# Minibinder replacements against a Sphingomonas cupin

A tryptophan in a strand of the target marked the site, which extended over neighboring strands, loops and helices. The target was a cupin 2 conserved barrel domain-containing protein from an unclassified Sphingomonas, possibly one domain of it, and the binder was a helical chain of 65 residues. All structures and binding effects here were computed, not measured, and may be mistaken.

Target sequence: MTANETRPMAKMTFFRASSNADPGDDMMTIVGMEELDDAQRALLANDAKGAGVVQCLFRDPDPQGFSMVRAWAKSGFMLPRHSHSADCLYYVLAGEMHMGSVVLRAGDGVYVPRDNVYTFTAGPEGMEMLEFRNAASFDMRLRDNDAAHWGRIMESAERHRARWPDELPPSLRG

Starting binder: TRREEIVAELTPAQRKAFERMGRKFMARVEAAGDTSSPEELEERFLVAAQIHLALMGSASEFDKR

Predicted structure:
Amino acid sequence: MTANETRPMAKMTFFRASSNADPGDDMMTIVGMEELDDAQRALLANDAKGAGVVQCLFRDPDPQGFSMVRAWAKSGFMLPRHSHSADCLYYVLAGEMHMGSVVLRAGDGVYVPRDNVYTFTAGPEGMEMLEFRNAASFDMRLRDNDAAHWGRIMESAERHRARWPDELPPSLRG
Amino acid sequence: TRREEIVAELTPAQRKAFERMGRKFMARVEAAGDTSSPEELEERFLVAAQIHLALMGSASEFDKR
């Protein structure tokens, strides 16, 4: 029996945002945390609490199949630099994605190939986006050893995190 | 304990995910032959679990008004 025999027969599948499904604990595996110091780990564990929301729209049962999530990064949230083991397409639904001096808004997007190191910051009203990947299970490899960037992450989280529990998605703001 | 404090704030869905993450973490430790102390392993697990929960949140937050 070959490895190909584990792929189920593909069938047309509908999905609805109203199902509001969580992605599960095995879609994304965070790796590289051993490269962080205690303060950096504490920032992510404690100070980023409530910063992100992910809804699974589609996930192929085949780990090498497609997945798509709707994600919401709350106002000012800044990720550490990282890479993924899968190619990523981002499509902004609402709010703003900031990548350096580039600002992406509703209708804009970015392609990030696997192993490419990147980061982004959510704009002042947060951002909502689709994340489309050519894998249904993949990693998030932390690649940030720049103390200045971690300082900016910490400063932004301190400035914004009090808002996050009551923040509304950008698409629901008037 | 720190673990108890963390678990007390989780939703039922998050608690279920937390428990699965714990089993997966320990499976990776065993497979790697990691000889770290139980205290070191517990800290590493709790930090990893908290980070995952912080980044993924709960999809029900999309329904807040």
């Amino acid at each position: 029996m070959t490895a190909n025999e584990t792929r189920p027969m593909a069938k047309m599948t509908f999905f609805r945002a109203s199902s509001n499904a969580d992605p599960g604990d095995d879609m994304m595996t965070i790796v590289g945390m051993e490269e962080l110091d205690d303060a950096q780990r504490a920032l992510l564990a404690n100070d980023a609490k409530g910063a992100g929301v992910v809804q699974c729209l589609f996930r192929d049962p085949d780990p090498q199949g497609f997945s798509m999530v709707r994600a919401w990064a709350k106002s000012g949230f800044m990720l550490p630099r990282h890479s993924h083991s899968a190619d990523c397409l981002y499509y902004v639904l609402a709010g703003e994605m900031h990548m350096g001096s580039v600002v992406l808004r509703a209708g804009d997007g970015v392609y990030v190939p696997r192993d490419n190191v990147y980061t982004f910051t959510a704009g002042p009203e947060g951002m909502e986006m689709l994340e489309f990947r050519n894998a249904a299970s993949f990693d998030m490899r932390l690649r940030d050893n720049d103390a200045a960037h971690w300082g900016r992450i910490m400063e932004s989280a301190e400035r914004h995190r009090a808002r996050w529990p009551d923040e509304l998605p950008p698409s629901l703001r008037g | 304990t720190r673990r108890e404090e963390i678990v007390a704030e989780l939703t039922p869905a998050q608690r279920k995910a937390f428990e699965r993450m714990g089993r997966k973490f320990m499976a990776r430790v065993e497979a790697a032959g990691d000889t770290s102390s139980p205290e070191e392993l517990e800290e590493r697990f709790l930090v990893a679990a908290q980070i995952h929960l912080a980044l993924m949140g709960s999809a029900s937050e999309f329904d807040k008004r």

Each candidate was made from, and compared with, the parent sequence, meaning the best design up to that point. Replacements always refer to binder positions.

## K24R + E61L + K64N

Binder K24 formed a salt bridge with target D25, while E61 lay against target V53 and paired with K74. Binder K64 sat near that same lysine and hydrogen-bonded to the backbone of target P165.

The candidate was inferior by the score and was dropped. It could not be placed reliably on the target. Leucine cannot pair with K74, a plausible cost, though the replacements were not separated.

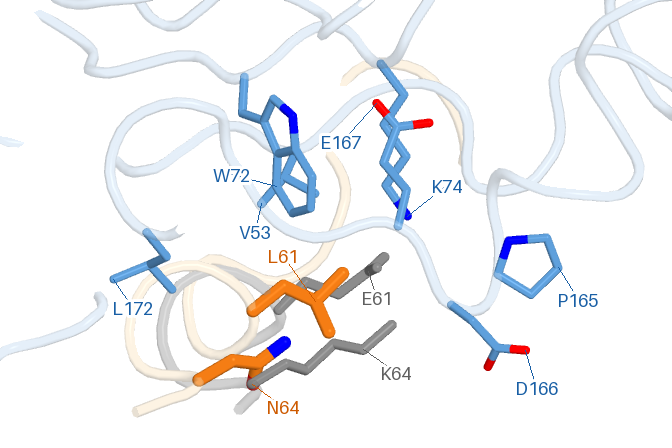
Binder K64N and E61L near target V53, K74 and P165, with old side chains in gray, new ones in orange and target residues in blue. Dashes in these pictures mark polar contacts in a single prediction; the description keeps to bonds found in a majority of the models.

## V47E

Binder V47, in the third helix, rested against target R41.

The calculation was about indifferent, so the parent sequence stayed. Glutamate kept the packing and added a salt bridge to R41. Meanwhile, backbone bonds to target G52 and V54 rearranged and binder L55 left target F77, which may have offset the new pair.

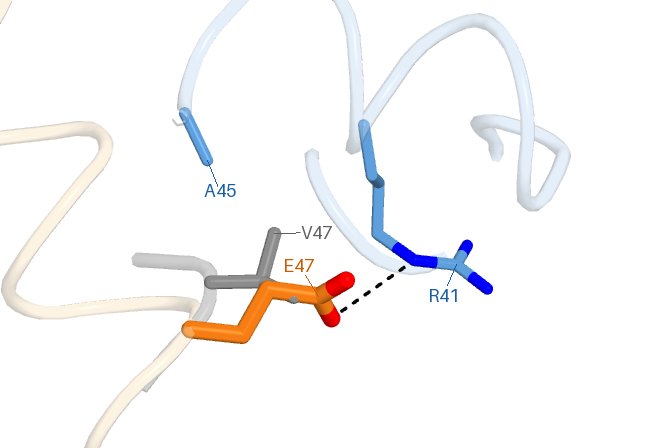
Binder V47E beside target R41 and A45.

## A32R + A54S + D63N

Binder A32 had no lasting target contact. Binder A54 made a backbone hydrogen bond with target G52, and D63 hydrogen-bonded to target N20.

This set was predicted to improve binding and was carried forward. S54 kept the G52 bond and added hydrogen bonds to the backbone of target L44 and A45. N63 still reached N20, and R32 found no steady partner. The serine hydroxyl, which can satisfy backbone groups in little space, was the likeliest contributor, but it was not tested alone.

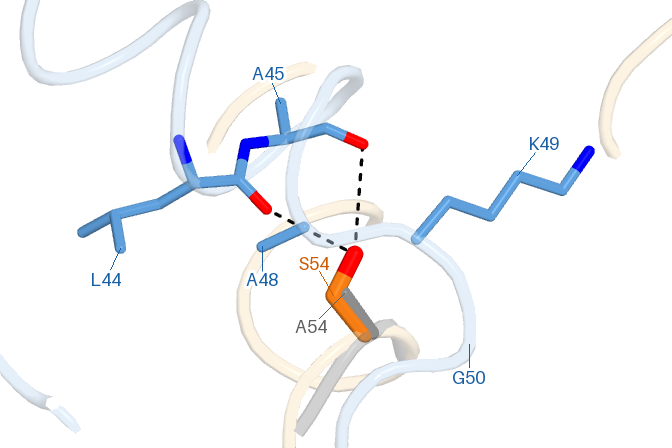
Binder A54S beside target L44, A45 and A48.

## K24R + M56T

Binder K24 paired with target D25. M56, in the loop after the third helix, packed against target P23 and V54 and shared a backbone bond with V54.

A predicted loss ruled the pair out. R24 bridged to both target D25 and D26, but T56 retained only P23, and binder S54 lost its bonds to target A45 and G52. The short, branched threonine probably seated the loop less well than methionine.

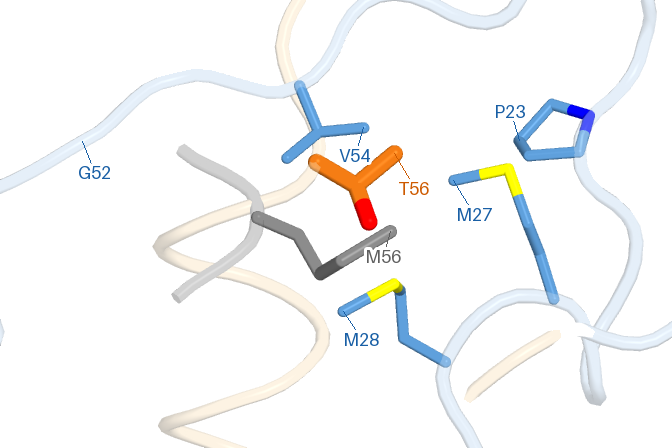
Binder M56T among target P23, M28 and V54.

## F62R

Binder F62, in the fourth helix, lay against target V53, Q55, R70, A71 and the tryptophan, W72.

The calculation disfavored arginine, and phenylalanine stayed. No dependable pose emerged. Removing a broad aromatic face and bringing positive charge near target R70 probably both worked against the candidate.

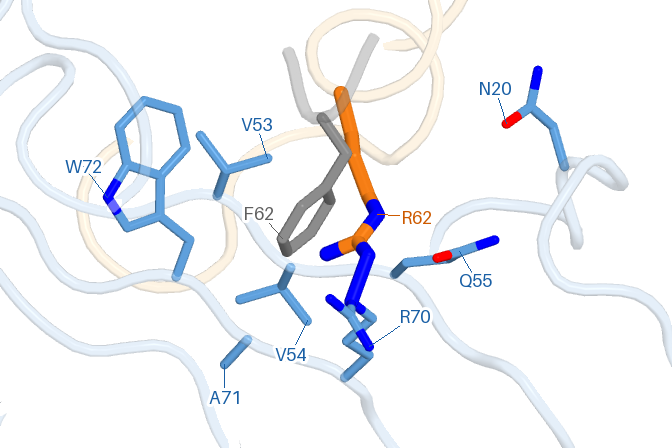
Binder F62R beside target V53, Q55, R70 and W72.

## A13R + M56F + K64Q

Binder A13 only grazed target D22, M56 contacted target P23 and V54, and K64 had no stable partner in this parent sequence.

The combination was expected to hurt and was not kept. Its placement was too uncertain to read contacts. A rigid ring may not fit where flexible methionine did, although either other replacement could have been responsible.

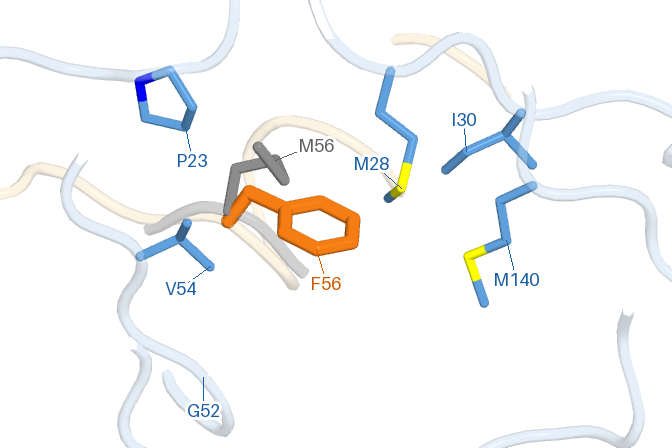
Binder M56F near target P23, M28, V54 and M140.

## A48L

Binder A48, in the third helix, touched target M33.

Leucine was inferior by the score and was set aside. It still contacted M33, while binder M56 lost its backbone bond to target V54. In this background, the added bulk may have nudged the neighboring loop.

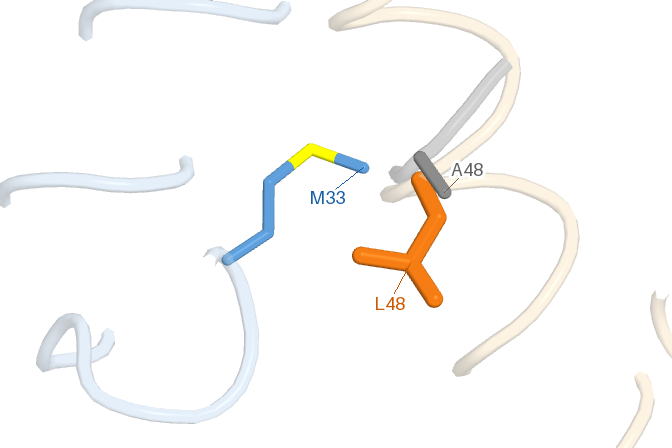
Binder A48L next to target M33.

## A49F

Binder A49, one position further along, made no persistent contact with the target.

The replacement gave a predicted gain and entered the parent sequence. F49 also stayed clear of the target, so the contacts offered no explanation. Better packing within the binder was one possibility.

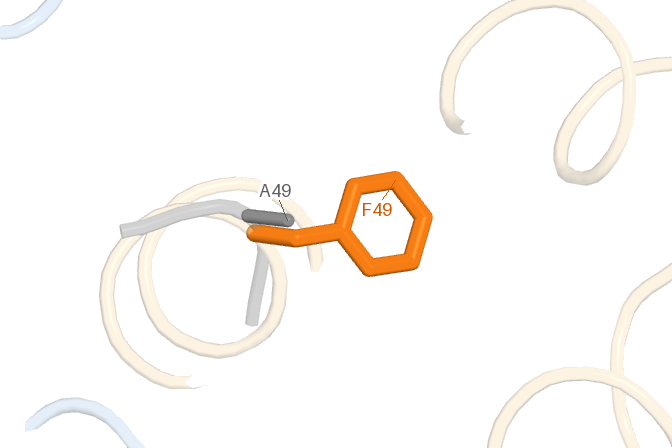
Binder A49F, with no target residue close enough to draw.

## E9W + R20K + G57N

Binder E9 formed a salt bridge with target K49, and R20 both packed and paired with target D25. Loop residue G57 bonded backbone to backbone with target G52.

The candidate was predicted to impair binding greatly and was discarded. The model gave no trustworthy pose. Tryptophan cannot make a salt bridge, lysine offers fewer hydrogen bonds than arginine, and asparagine restricts backbone shapes open to glycine. Any of these could have mattered.

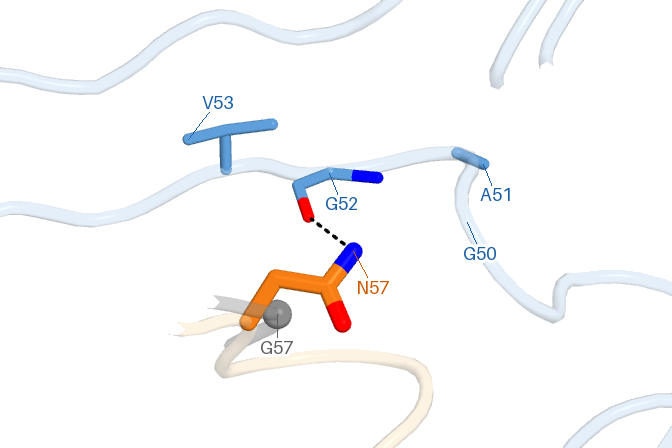
Binder G57N beside target A51, G52 and V53.

## I51V + S54A

Binder I51 packed against target M33, L44 and A45. Binder S54 touched target A48 and hydrogen-bonded to the backbone of target L44 and G52.

The calculation disfavored the pair, leaving the parent sequence unchanged. V51 kept isoleucine's partners and added target I30, but A54 lost the L44 bond, and binder A48 came away from target M33. The missing hydroxyl or looser hydrophobic packing could explain the loss.

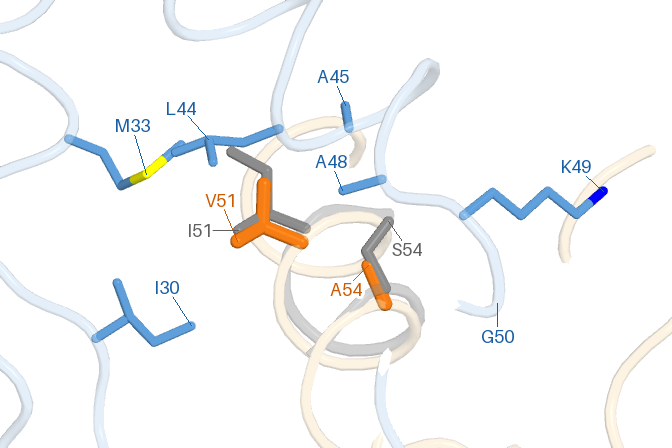
Binder S54A and I51V near target I30, M33, L44 and A45.

## V47E + A48L

Binder V47 still rested on target R41, and binder A48 on target M33.

Together the replacements were superior by the score, and both were adopted. E47 made a salt bridge with R41 and L48 packed against M33, although binder E9 lost its pairing with target K49. Neither had helped alone in earlier parent sequences. They may have supported each other, or benefited from replacements adopted since, such as A49F.

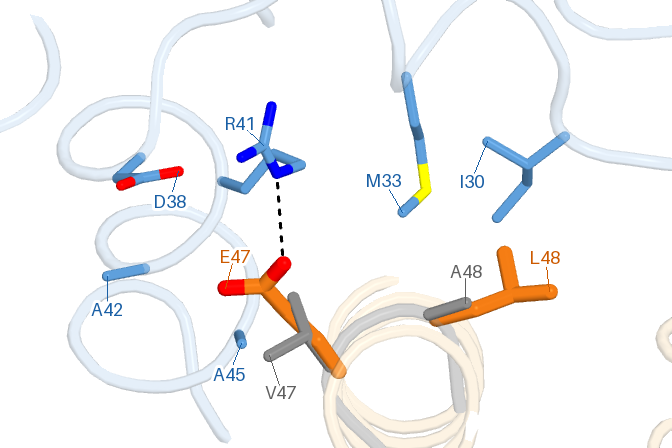
Binder V47E and A48L facing target M33 and R41.

## K24E + E42D + H52R

Binder K24 paired with target D25, E42 had no regular partner, and H52 brushed target G24, D25 and I30.

These replacements were expected to help and were carried forward. R52 packed against I30, while E24 and D42 made no steady contact. Binder K16 settled against target D25, and binder R28 and R32 formed salt bridges with target E34. Binder M21 lost contact with D25, and M56 lost its backbone bond to target V54. A small resettling of the second helix may have outweighed the losses, but no replacement was isolated.

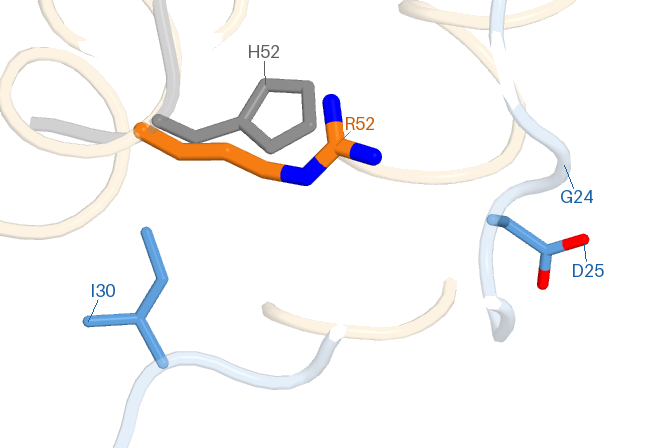
Binder H52R near target G24, D25 and I30.

## T1S

T1, at the binder's N-terminus, did not engage the target.

The score was essentially unchanged, and threonine was retained. Serine made no lasting contact either, as might be expected of a similar side chain away from the interface.

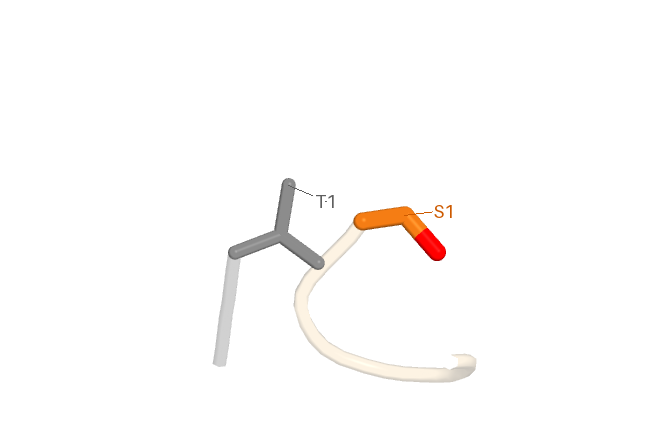
Binder T1S, with no target residue within drawing range.

## R20L + R32K + G57N

Binder R20 lay against target D25 and D26 and paired with D25, while R32 paired with target E34. G57 made backbone bonds with target G52 and V54.

A large predicted loss followed, and the candidate was rejected. The pose shifted: L20 only skimmed target D26 and T29, and K32 switched to target E35. N57 contacted target G52 and V53 but lacked the V54 bond, and binder T11 lost its bond to target D22. Both candidates that replaced R20 and G57 fared badly, suggesting that at least one of the two mattered.

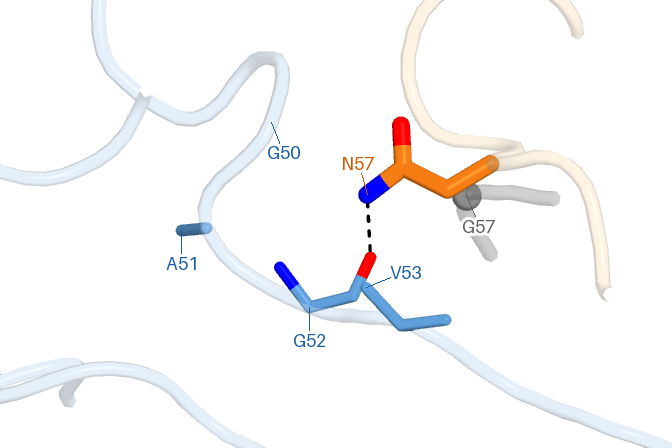
Binder G57N against target G52 and V53.

## A17L + R32E + S54A

Binder A17 touched target D25, R32 paired with target E34, and S54 bonded to the backbone of target L44 and G52.

This candidate was far inferior by the score and went no further. L17 and E32 held no target contact. A54 gained a backbone bond to target A51 but lost the one to L44. Binder R20 lost its salt bridge with target D25, and binder E24 moved close to that like charge. Reversing the charge facing E34 and crowding D25 may both have displaced the second helix.

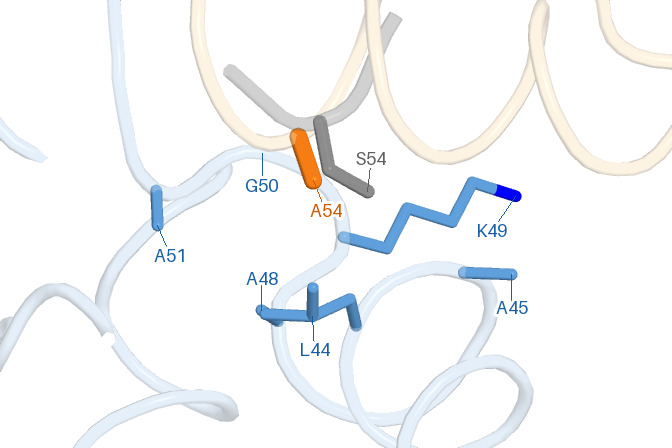
Binder S54A near target L44, A48 and A51.

## A31E

Binder A31, in the second helix, had no consistent target partner.

No real gain or loss was predicted, so alanine stayed. Glutamate also made no steady contact, suggesting that its charge pointed away from the target's acidic residues.

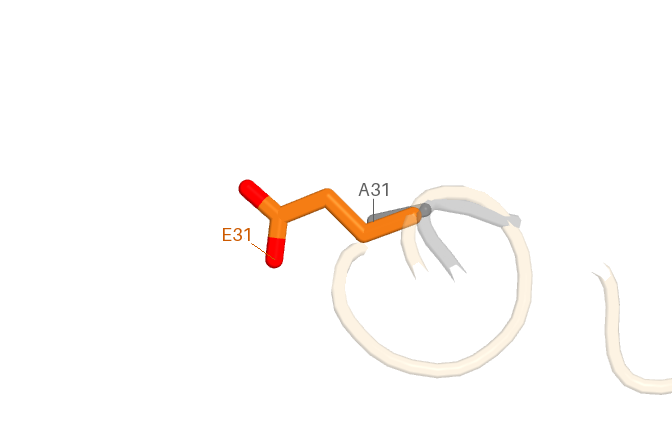
Binder A31E, with no target residue near enough to show.

## R52F

Binder R52 lay against target I30.

Phenylalanine was predicted to impair binding and was not adopted. It also packed against I30, so the contacts did not explain the difference. Arginine's charge may have suited the acidic surroundings of target D25.

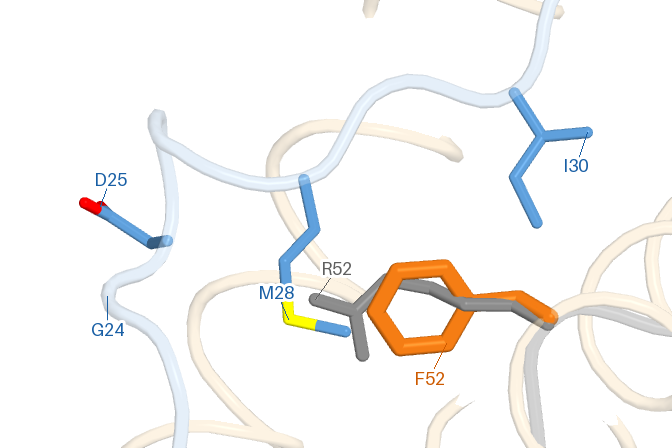
Binder R52F near target D25, M28 and I30.

## The resulting design

The best design came from the K24E + E42D + H52R candidate and also carried A32R, V47E, A48L, A49F, A54S and D63N. It was far superior to the start by the score, with a confidently predicted interface.

Final binder: TRREEIVAELTPAQRKAFERMGREFMARVEARGDTSSPEELDERFLELFQIRLSLMGSASEFNKR

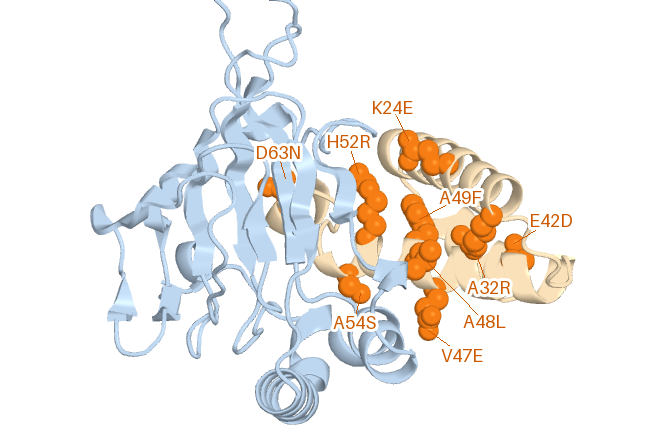
The final complex, with the target in pale blue, the binder in pale orange and side chains that differ from the start as orange spheres.

## What the predictions favor

The predictions favored an aromatic ring at binder position 62 against target V53, R70 and W72, with E61 alongside pairing with target K74. Hydrophobic binder residues L48, I51, L55 and M56 covered a surface including target P23, M33, L44, F77 and M140. The favored designs had a small hydroxyl at binder position 54 for the target L44 backbone, and glycine at 57 against the strand containing target G52 and V54.

Complementary charges lined the site: binder R20 for target D25, R28 and R32 for target E34, and E47 for target R41. E47 and L48 were favored only together, in a background containing F49, whose own benefit went unexplained.

The clearest replacements to avoid were arginine at binder position 62 and phenylalanine for R52. Evidence from combined replacements also argued against disturbing binder R20, S54, M56, G57 or E61, or placing an acidic side chain opposite target E34.